Target, a tetratricopeptide repeat protein from Streptomyces: MPSQAELRRAAETGSPQALNQYGVRLRIDGRLEEAVEVLTPAAESGHQDATANLALTLLSLGRGEEAAVWFERNGPMGETMARRIRERPDDDDAPGSSGRPAH

Starting nanobody, numbered sequentially along the chain: QVQLVESGGGLVQPGGSLRLSCVASGFNYRTTRILGMGWFRQAPGKEREGLSLITADGGGDTSYSDSVKGRFTISRDNAKNTVYLQMNSLKPEDTAVYYCVAATLVNDEFKRYWGQGTQVTVSS

Predicted complex (target, then binder):
Amino acid sequence: MPSQAELRRAAETGSPQALNQYGVRLRIDGRLEEAVEVLTPAAESGHQDATANLALTLLSLGRGEEAAVWFERNGPMGETMARRIRERPDDDDAPGSSGRPAH
Amino acid sequence: QVQLVESGGGLVQPGGSLRLSCVASGFNYRTTRILGMGWFRQAPGKEREGLSLITADGGGDTSYSDSVKGRFTISRDNAKNTVYLQMNSLKPEDTAVYYCVAATLVNDEFKRYWGQGTQVTVSS
């Protein structure tokens, strides 16, 4: 499993795949604003997983409308999530941003 | 190992119906949250087209592409880890390989899993 430093160095190449991997690691580590910075160029290039990860990170930061805009780029799944966000703008979570999976 | 297995494809006449099933297995639910499941299709010489999605929580919100809205219905059976696509009023242009997809978070990383596909052919 690559270290955070190895992921950061790979992301310096600008590869959308490497940016996505590093951004996800930053998100897991709770460094959400840094994750937004890293994920944004990958999402702008059209990398679908980076788009979803960016939207989830924005949602965790309370930036729901920005998250919804990014989700809309991610096909029918993203359109559904954008709608849920806008219908409940003060909800803490979209799917996947809160506690344990339901049993 | 994660598997999505489609079934229910086949040959049908125009105006007919088919019901596709997708059984999901192999997820580690301690680390994985399924956000939703859905269906894509790919006709010969065309790009893969998203058709429908049903969310895994919140009562099962659904989404449809305009090409199938009103004719196709997505549903799920959580007890069987199965999602369905009921396809009515089928047309020759619905001929395609139909793929099941699962959109997930695995340790907070967004990941998509795909089935192998099932052929649907609508022809006289």

All structures and binding effects here are computed rather than measured, so they may be mistaken.

## Design 1

The starting binder, which has no reliable placement on the target, receives Gly58→Asp + Asp108→Glu + Arg112→Ser. Predicted affinity rises sharply, and this becomes the baseline. In CDR3, Ser112 hydrogen-bonds to target Asp49 through backbone and side chain, and Glu108 makes a backbone hydrogen bond to target Arg27. CDR2's Asp58 has no lasting contact. A small hydroxyl plausibly suits the Asp49 carboxylate, though no substitution is isolated.

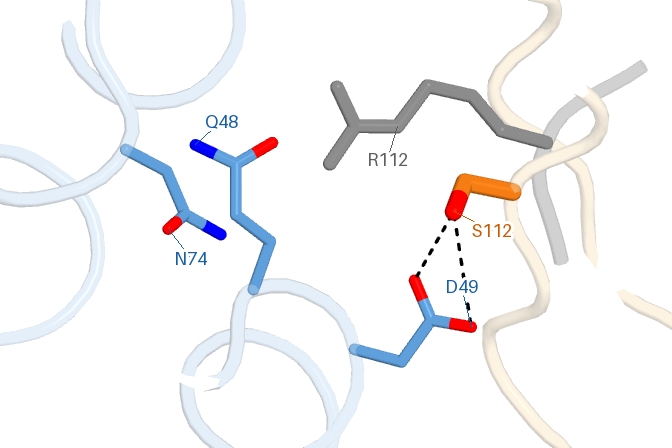
Arg112→Ser, with the old side chain gray, the new one orange, and target Gln48, Asp49 and Asn74 blue. Here and below, any dashes link polar atoms that lie close in one sampled model; only those that persist from model to model count as bonds in the text.

## Design 2

Asp61→Gln changes a CDR2 residue that grazes target Thr80 and Arg84. The modelled interface is much less stable, so Asp61 stays. Gln61 hydrogen-bonds to target Arg83, which probably does not repay the loss of negative charge beside two arginines.

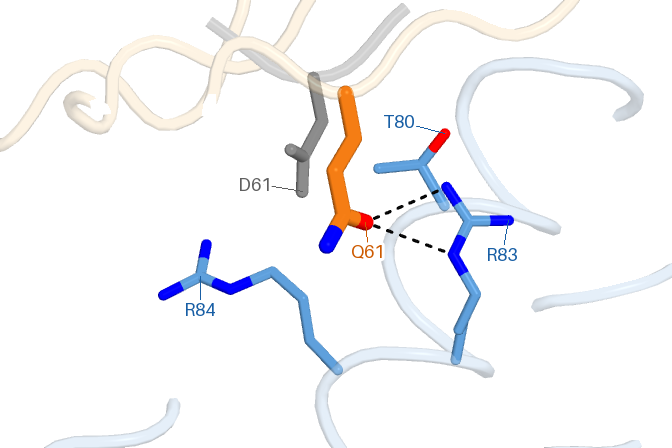
Asp61→Gln with target Thr80, Arg83 and Arg84.

## Design 3

In Thr31→Ile + Asp58→Gly + Asn107→Gly + Ser112→Arg, only Ser112 has a steady partner beforehand, target Asp49. So edited, the binder is expected to bind far less strongly, and the baseline stands. No dependable binding mode remains. Losing the serine hydroxyl is the likeliest cause, although the other substitutions may contribute.

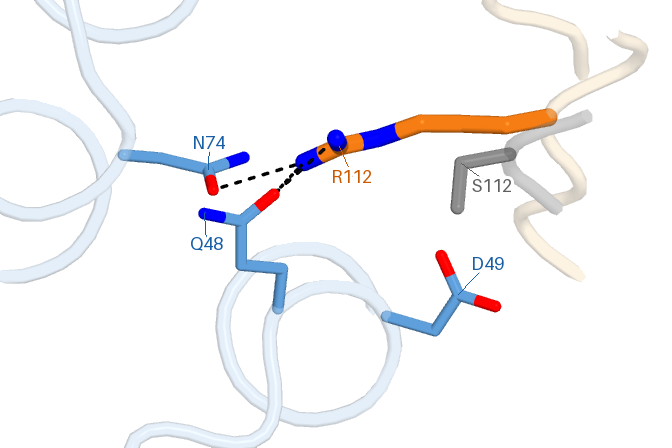
Ser112→Arg with target Gln48, Asp49 and Asn74.

## Design 4

Glu108→Leu + Phe110→Tyr alters CDR3, where Glu108 bonds to target Arg27, and Phe110 rests against target Asp49 and Ala52 with a backbone hydrogen bond to Asn53. The pair is a predicted gain for binding and enters the baseline. Leu108 keeps the backbone bond and adds packing against target Arg27 and Ile28, while Tyr110 repeats the phenylalanine's contacts. The added nonpolar contact may help, but the two effects cannot be separated.

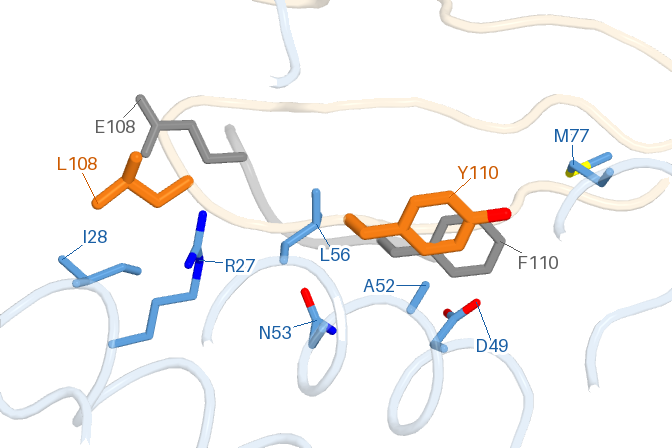
Glu108→Leu + Phe110→Tyr with target Arg27, Ile28, Asp49, Ala52 and Asn53.

## Design 5

The substitutions are Arg33→Ile + Asn107→Thr + Tyr110→Phe + Ser112→Arg. CDR1's Arg33 lies against target Arg100 and Pro101, Asn107 brushes target Ile28, and Tyr110 and Ser112 both engage target Asp49. This variant's computed binding is far weaker than the baseline's, and it is dropped. It has no clear placement. Since phenylalanine is tolerated in design 1, suspicion falls mainly on Arg112, and perhaps on the loss of Arg33.

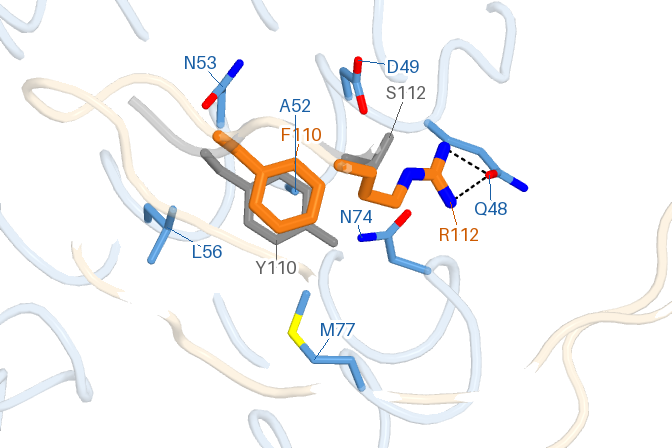
Tyr110→Phe + Ser112→Arg with target Gln48, Asp49, Ala52 and Asn53.

## Design 6

Tyr110→Arg replaces the ring lying on target Asp49 and Ala52. Predicted affinity falls steeply, and tyrosine stays. The binder no longer docks convincingly. Despite the target's nearby carboxylate, a flexible cation apparently cannot stand in for an aromatic ring.

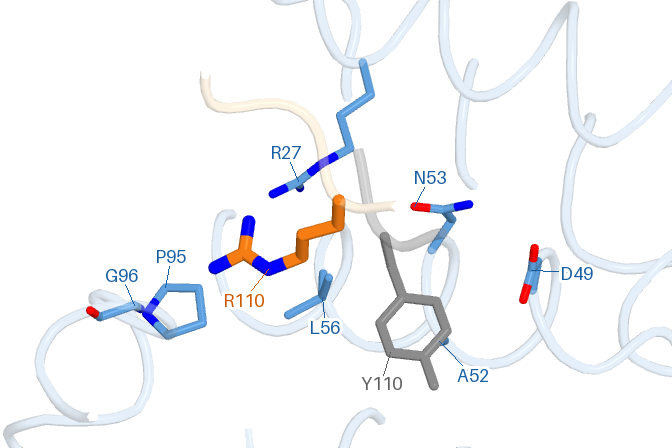
Tyr110→Arg overlaid on the baseline pose, with target Asp49, Ala52, Asn53 and Leu56.

## Design 7

Ile34→Ser + Thr55→Ser + Lys111→His spans all three CDRs. Ile34 has no steady contact, Thr55 packs against and hydrogen-bonds to target Arg84, and Lys111 skims target Asp49. The interface is predicted to be much less stable, and the baseline holds. With no trustworthy pose the cause is uncertain, but serine may pack less well at 55 or loosen CDR1 at 34.

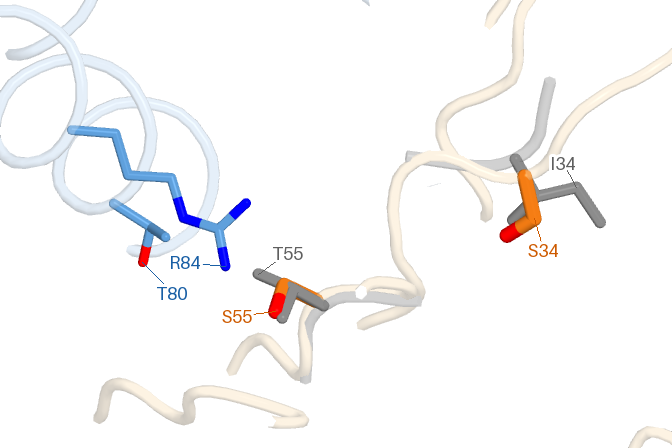
Ile34→Ser + Thr55→Ser overlaid on the baseline pose, with target Thr80 and Arg84.

## Design 8

Ala103→Asn changes a CDR3 residue resting on target Met77. The edited binder is expected to bind more strongly and becomes the baseline. Asn103 still meets Met77, and new packing appears elsewhere: Leu35 on target Met77, framework Phe40 on target Pro76, and Tyr110 on target Leu56. Binder Ser63 loses its hydrogen bonds to target Pro76 and Thr80. The larger side chain seems to reseat the binder toward nonpolar contacts.

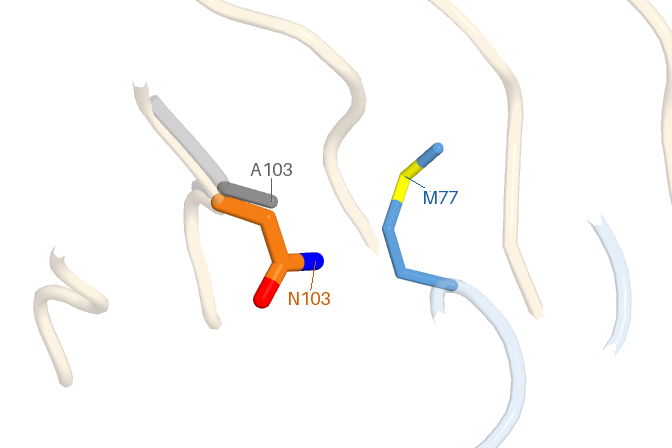
Ala103→Asn with target Met77.

## Design 9

Tyr110→Asp replaces a ring that now touches target Ala52, Leu56 and Met77. This is a large predicted loss for binding and is not kept. No reliable pose emerges. Aspartate is probably too short and polar for this patch, and target Asp49 may repel it.

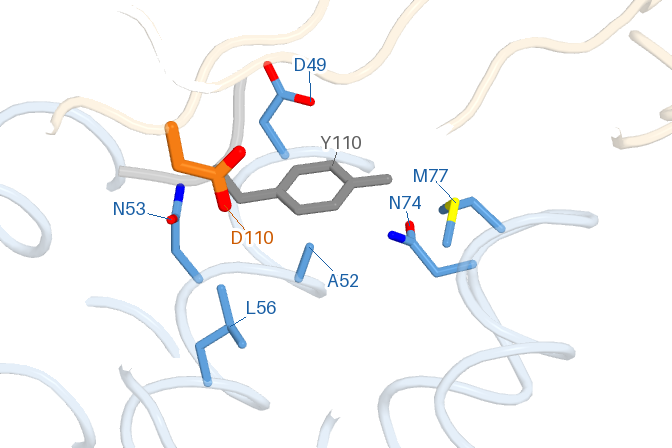
Tyr110→Asp overlaid on the baseline pose, with target Asp49, Ala52, Leu56 and Met77.

## Design 10

Leu105→Phe + Leu108→Phe + Tyr110→Lys falls within CDR3. Leu105 grazes target Leu56, Leu108 leans on target Ile28, and Tyr110 covers target Ala52, Leu56 and Met77. Modelled binding is far weaker than that of the baseline, which is retained. The binder's placement is unresolved. Losing the ring at 110 could suffice, so little can be said about either phenylalanine.

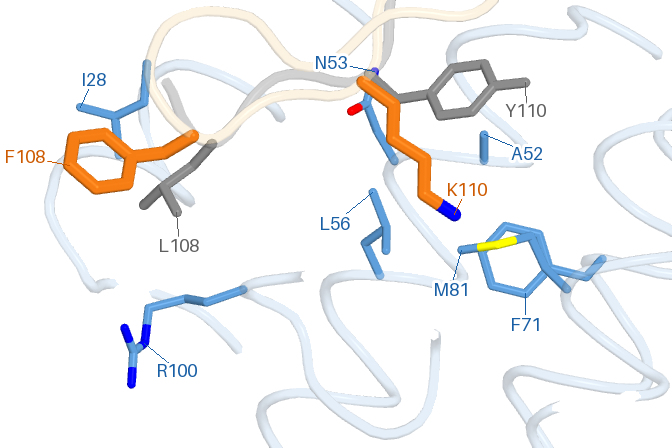
Leu108→Phe + Tyr110→Lys overlaid on the baseline pose, with target Ile28, Ala52, Asn53 and Leu56.

## Design 11

Tyr110→Thr puts a small, uncharged residue where the ring meets target Ala52, Leu56 and Met77. Computed affinity drops sharply, and tyrosine remains. The complex has no well-defined arrangement, suggesting that a hydroxyl is of little use here without the ring's reach and surface.

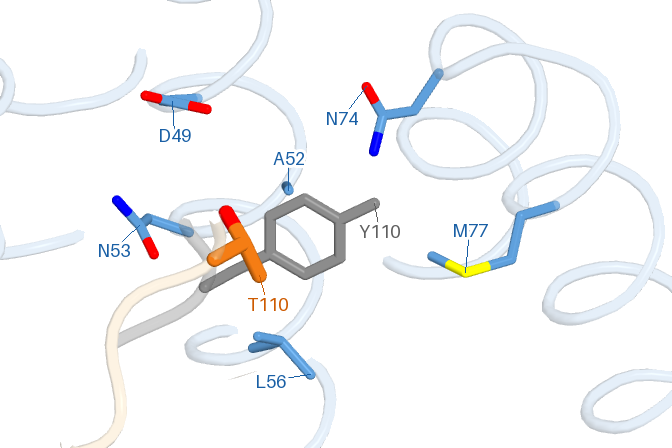
Tyr110→Thr with target Ala52, Asn53, Leu56 and Met77.

## Design 12

Ser112→Phe changes only the serine that hydrogen-bonds to target Asp49. The predicted interface is far less stable, so serine stays. No convincing pose is found. Phenylalanine cannot make the side-chain hydrogen bond and is probably too bulky for the site.

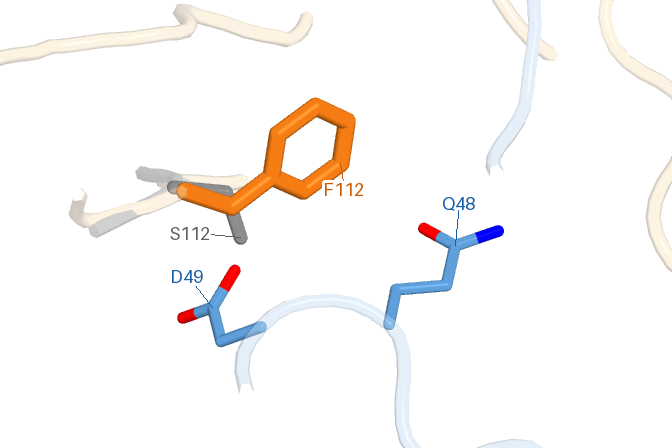
Ser112→Phe overlaid on the baseline pose, with target Gln48 and Asp49.

## Design 13

The substitutions are Ile34→Val + Gly59→Ala + Leu108→Glu + Lys111→Leu. Ile34 and Gly59 lack steady contacts, Leu108 engages target Arg27 and Ile28, and Lys111 skims target Asp49. This binder is expected to bind more strongly, and all four are carried forward. Val34 still has no steady partner, Ala59 brushes target Arg84, and Leu111 just reaches Asp49. Glu108 keeps the Arg27 backbone bond without the Ile28 packing, and Tyr110 comes off target Met77. These contacts do not explain the gain.

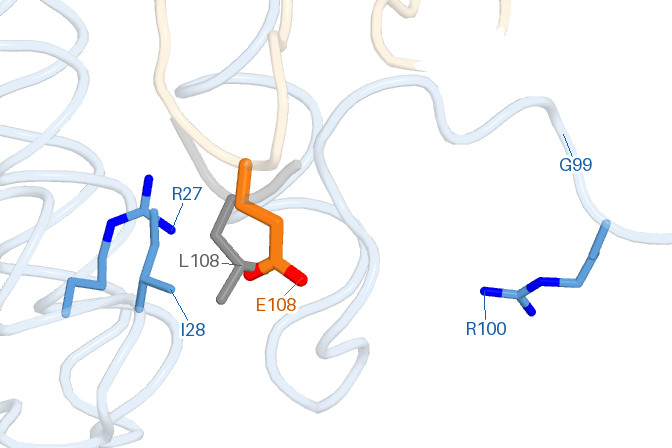
Leu108→Glu with target Arg27, Ile28, Gly99 and Arg100.

## Design 14

Gly36→Asp + Asp57→Arg + Glu108→Tyr + Ser112→Trp involves every CDR. Gly36 grazes target Met77, Asp57 forms a salt bridge with target Arg84, and Glu108 and Ser112 bond to target Arg27 and Asp49, respectively. The set is a heavy predicted loss for binding and is discarded. It has no dependable pose. Arg57 may repel Arg84 and Trp112 may crowd Asp49, but neither effect is isolated.

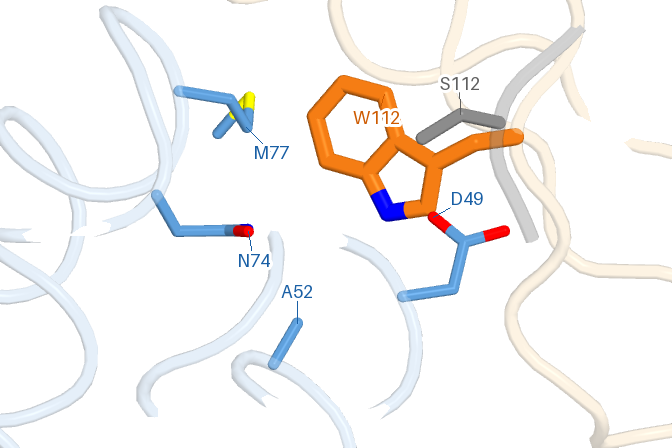
Ser112→Trp overlaid on the baseline pose, with target Asp49, Ala52, Asn74 and Met77.

## Design 15

Ala59→Gly + Asn103→Ala restores two starting residues, where Ala59 brushes target Arg84 and Asn103 rests on target Met77. Predicted binding is far weaker than the baseline's, so neither is kept. Gly59 has no steady contact, and Ala103 still touches Met77. However, the packing gained by Leu35, Phe40 and Tyr110 in design 8 disappears. Phe40 moves to target Gln48, and binder Ser63 returns to target Pro76 and Thr80. This near mirror image points to position 103, though 59 may contribute.

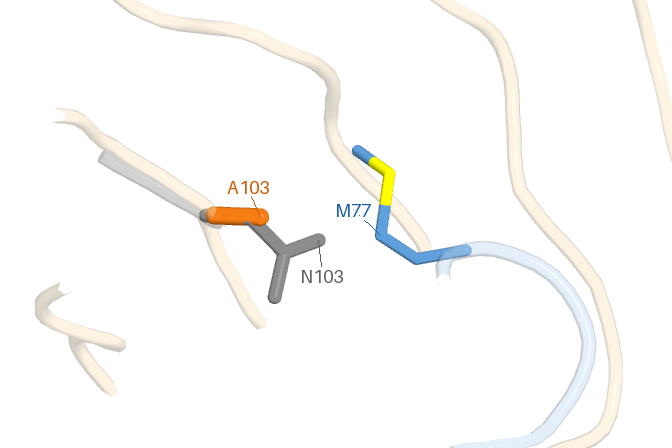
Asn103→Ala with target Met77.

## Design 16

Leu35→Pro + Tyr110→Phe changes the CDR1 leucine on target Met77 and the ring on target Asp49, Ala52 and Leu56. Modelled affinity falls a long way, and the baseline is unchanged. The binder finds no settled position. Proline, which restricts the backbone, is the likelier cause given design 1's tolerance of Phe110, although the tyrosine hydroxyl could matter too.

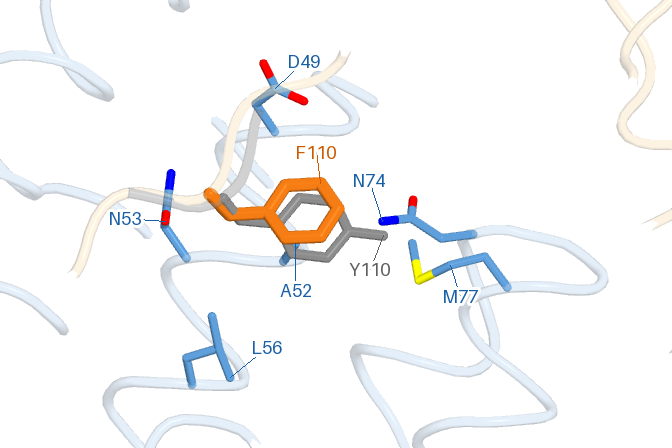
Tyr110→Phe with target Asp49, Ala52, Asn53 and Leu56.

## Design 17

Thr55→Asp alters a CDR2 residue now in light contact with target Met77, Thr80 and Arg84. The computed interface is much less stable, and threonine stays. No reliable placement remains. Even with Arg84 nearby, a carboxylate may be costly to bury beside Met77, or the loop may need threonine's branched shape.

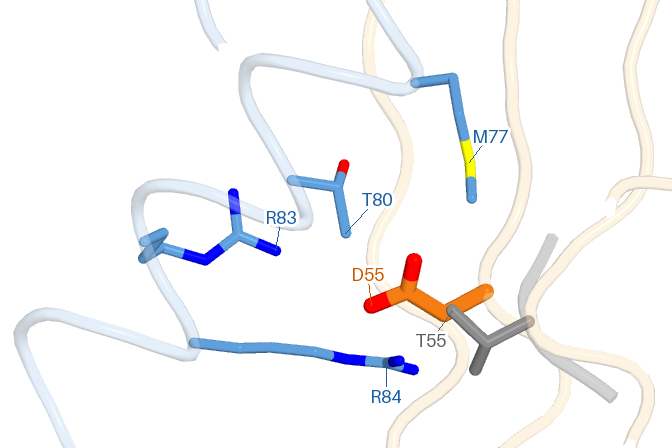
Thr55→Asp with target Met77, Thr80, Arg83 and Arg84.

## Design 18

Asp57→Leu + Tyr110→Gln replaces a salt-bridge partner of target Arg84 and the ring on target Asp49, Ala52 and Leu56. The variant is expected to bind far less strongly and is set aside. Its pose is undetermined. The result matches the other nonaromatic residues at 110, so the salt bridge's share is unknown.

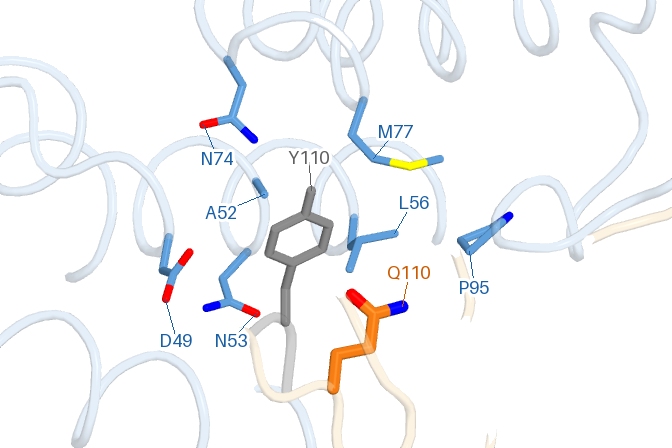
Tyr110→Gln overlaid on the baseline pose, with target Asp49, Ala52, Asn53 and Leu56.

## Design 19

In Tyr29→Ser + Thr31→Ile + Asn107→Leu + Glu108→Leu, only Glu108 starts with a steady contact, its backbone bond to target Arg27. The set makes little difference to predicted binding, and the baseline stays. Leu108 keeps that bond and packs against target Ile28, while the other three still lack steady partners. The Ile28 contact therefore seems optional.

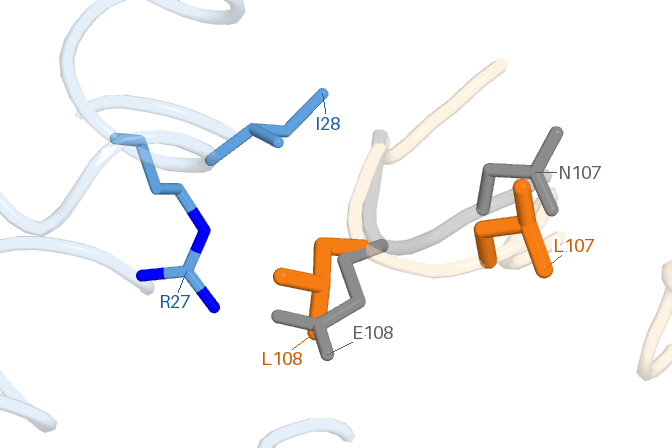
Asn107→Leu + Glu108→Leu with target Arg27 and Ile28.

## What the predictions favor

Design 13 is the best overall, with predicted binding far above the start: QVQLVESGGGLVQPGGSLRLSCVASGFNYRTTRVLGMGWFRQAPGKEREGLSLITADDAGDTSYSDSVKGRFTISRDNAKNTVYLQMNSLKPEDTAVYYCVANTLVNEEYLSYWGQGTQVTVSS

It carries Ile34→Val + Gly58→Asp + Gly59→Ala + Ala103→Asn + Asp108→Glu + Phe110→Tyr + Lys111→Leu + Arg112→Ser.

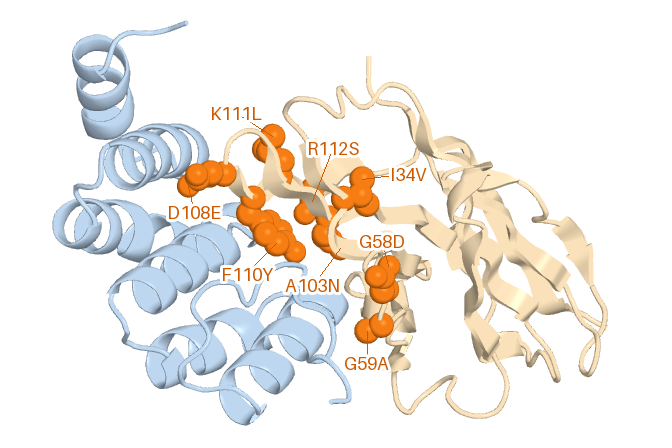
The final complex, with the target pale blue, the binder pale orange, and side chains that differ from the start as orange spheres.

The predictions most clearly favor two features of the binder's CDR3. One is an aromatic ring at 110, packed against target Asp49, Ala52 and Leu56, with a backbone hydrogen bond to Asn53. The other is a small hydrogen-bonding serine at 112, facing target Asp49. Position 108 is more permissive, since glutamate and leucine both keep the backbone bond to target Arg27, while neighboring Glu109 rests on target Val24.

Around target Pro76 and Met77, the favored arrangement combines Asn103 with nonpolar Leu35, Phe40 and Leu53. Target Arg84 is met by salt bridges from Asp57 and Asp61, although only Asp61 is tested alone.

The predictions argue against nonaromatic residues at 110, bulky ones at 112, aspartate at 55 and glutamine at 61. Less directly, because these come only in combinations, they also disfavor proline at 35 and removing the acid at 57.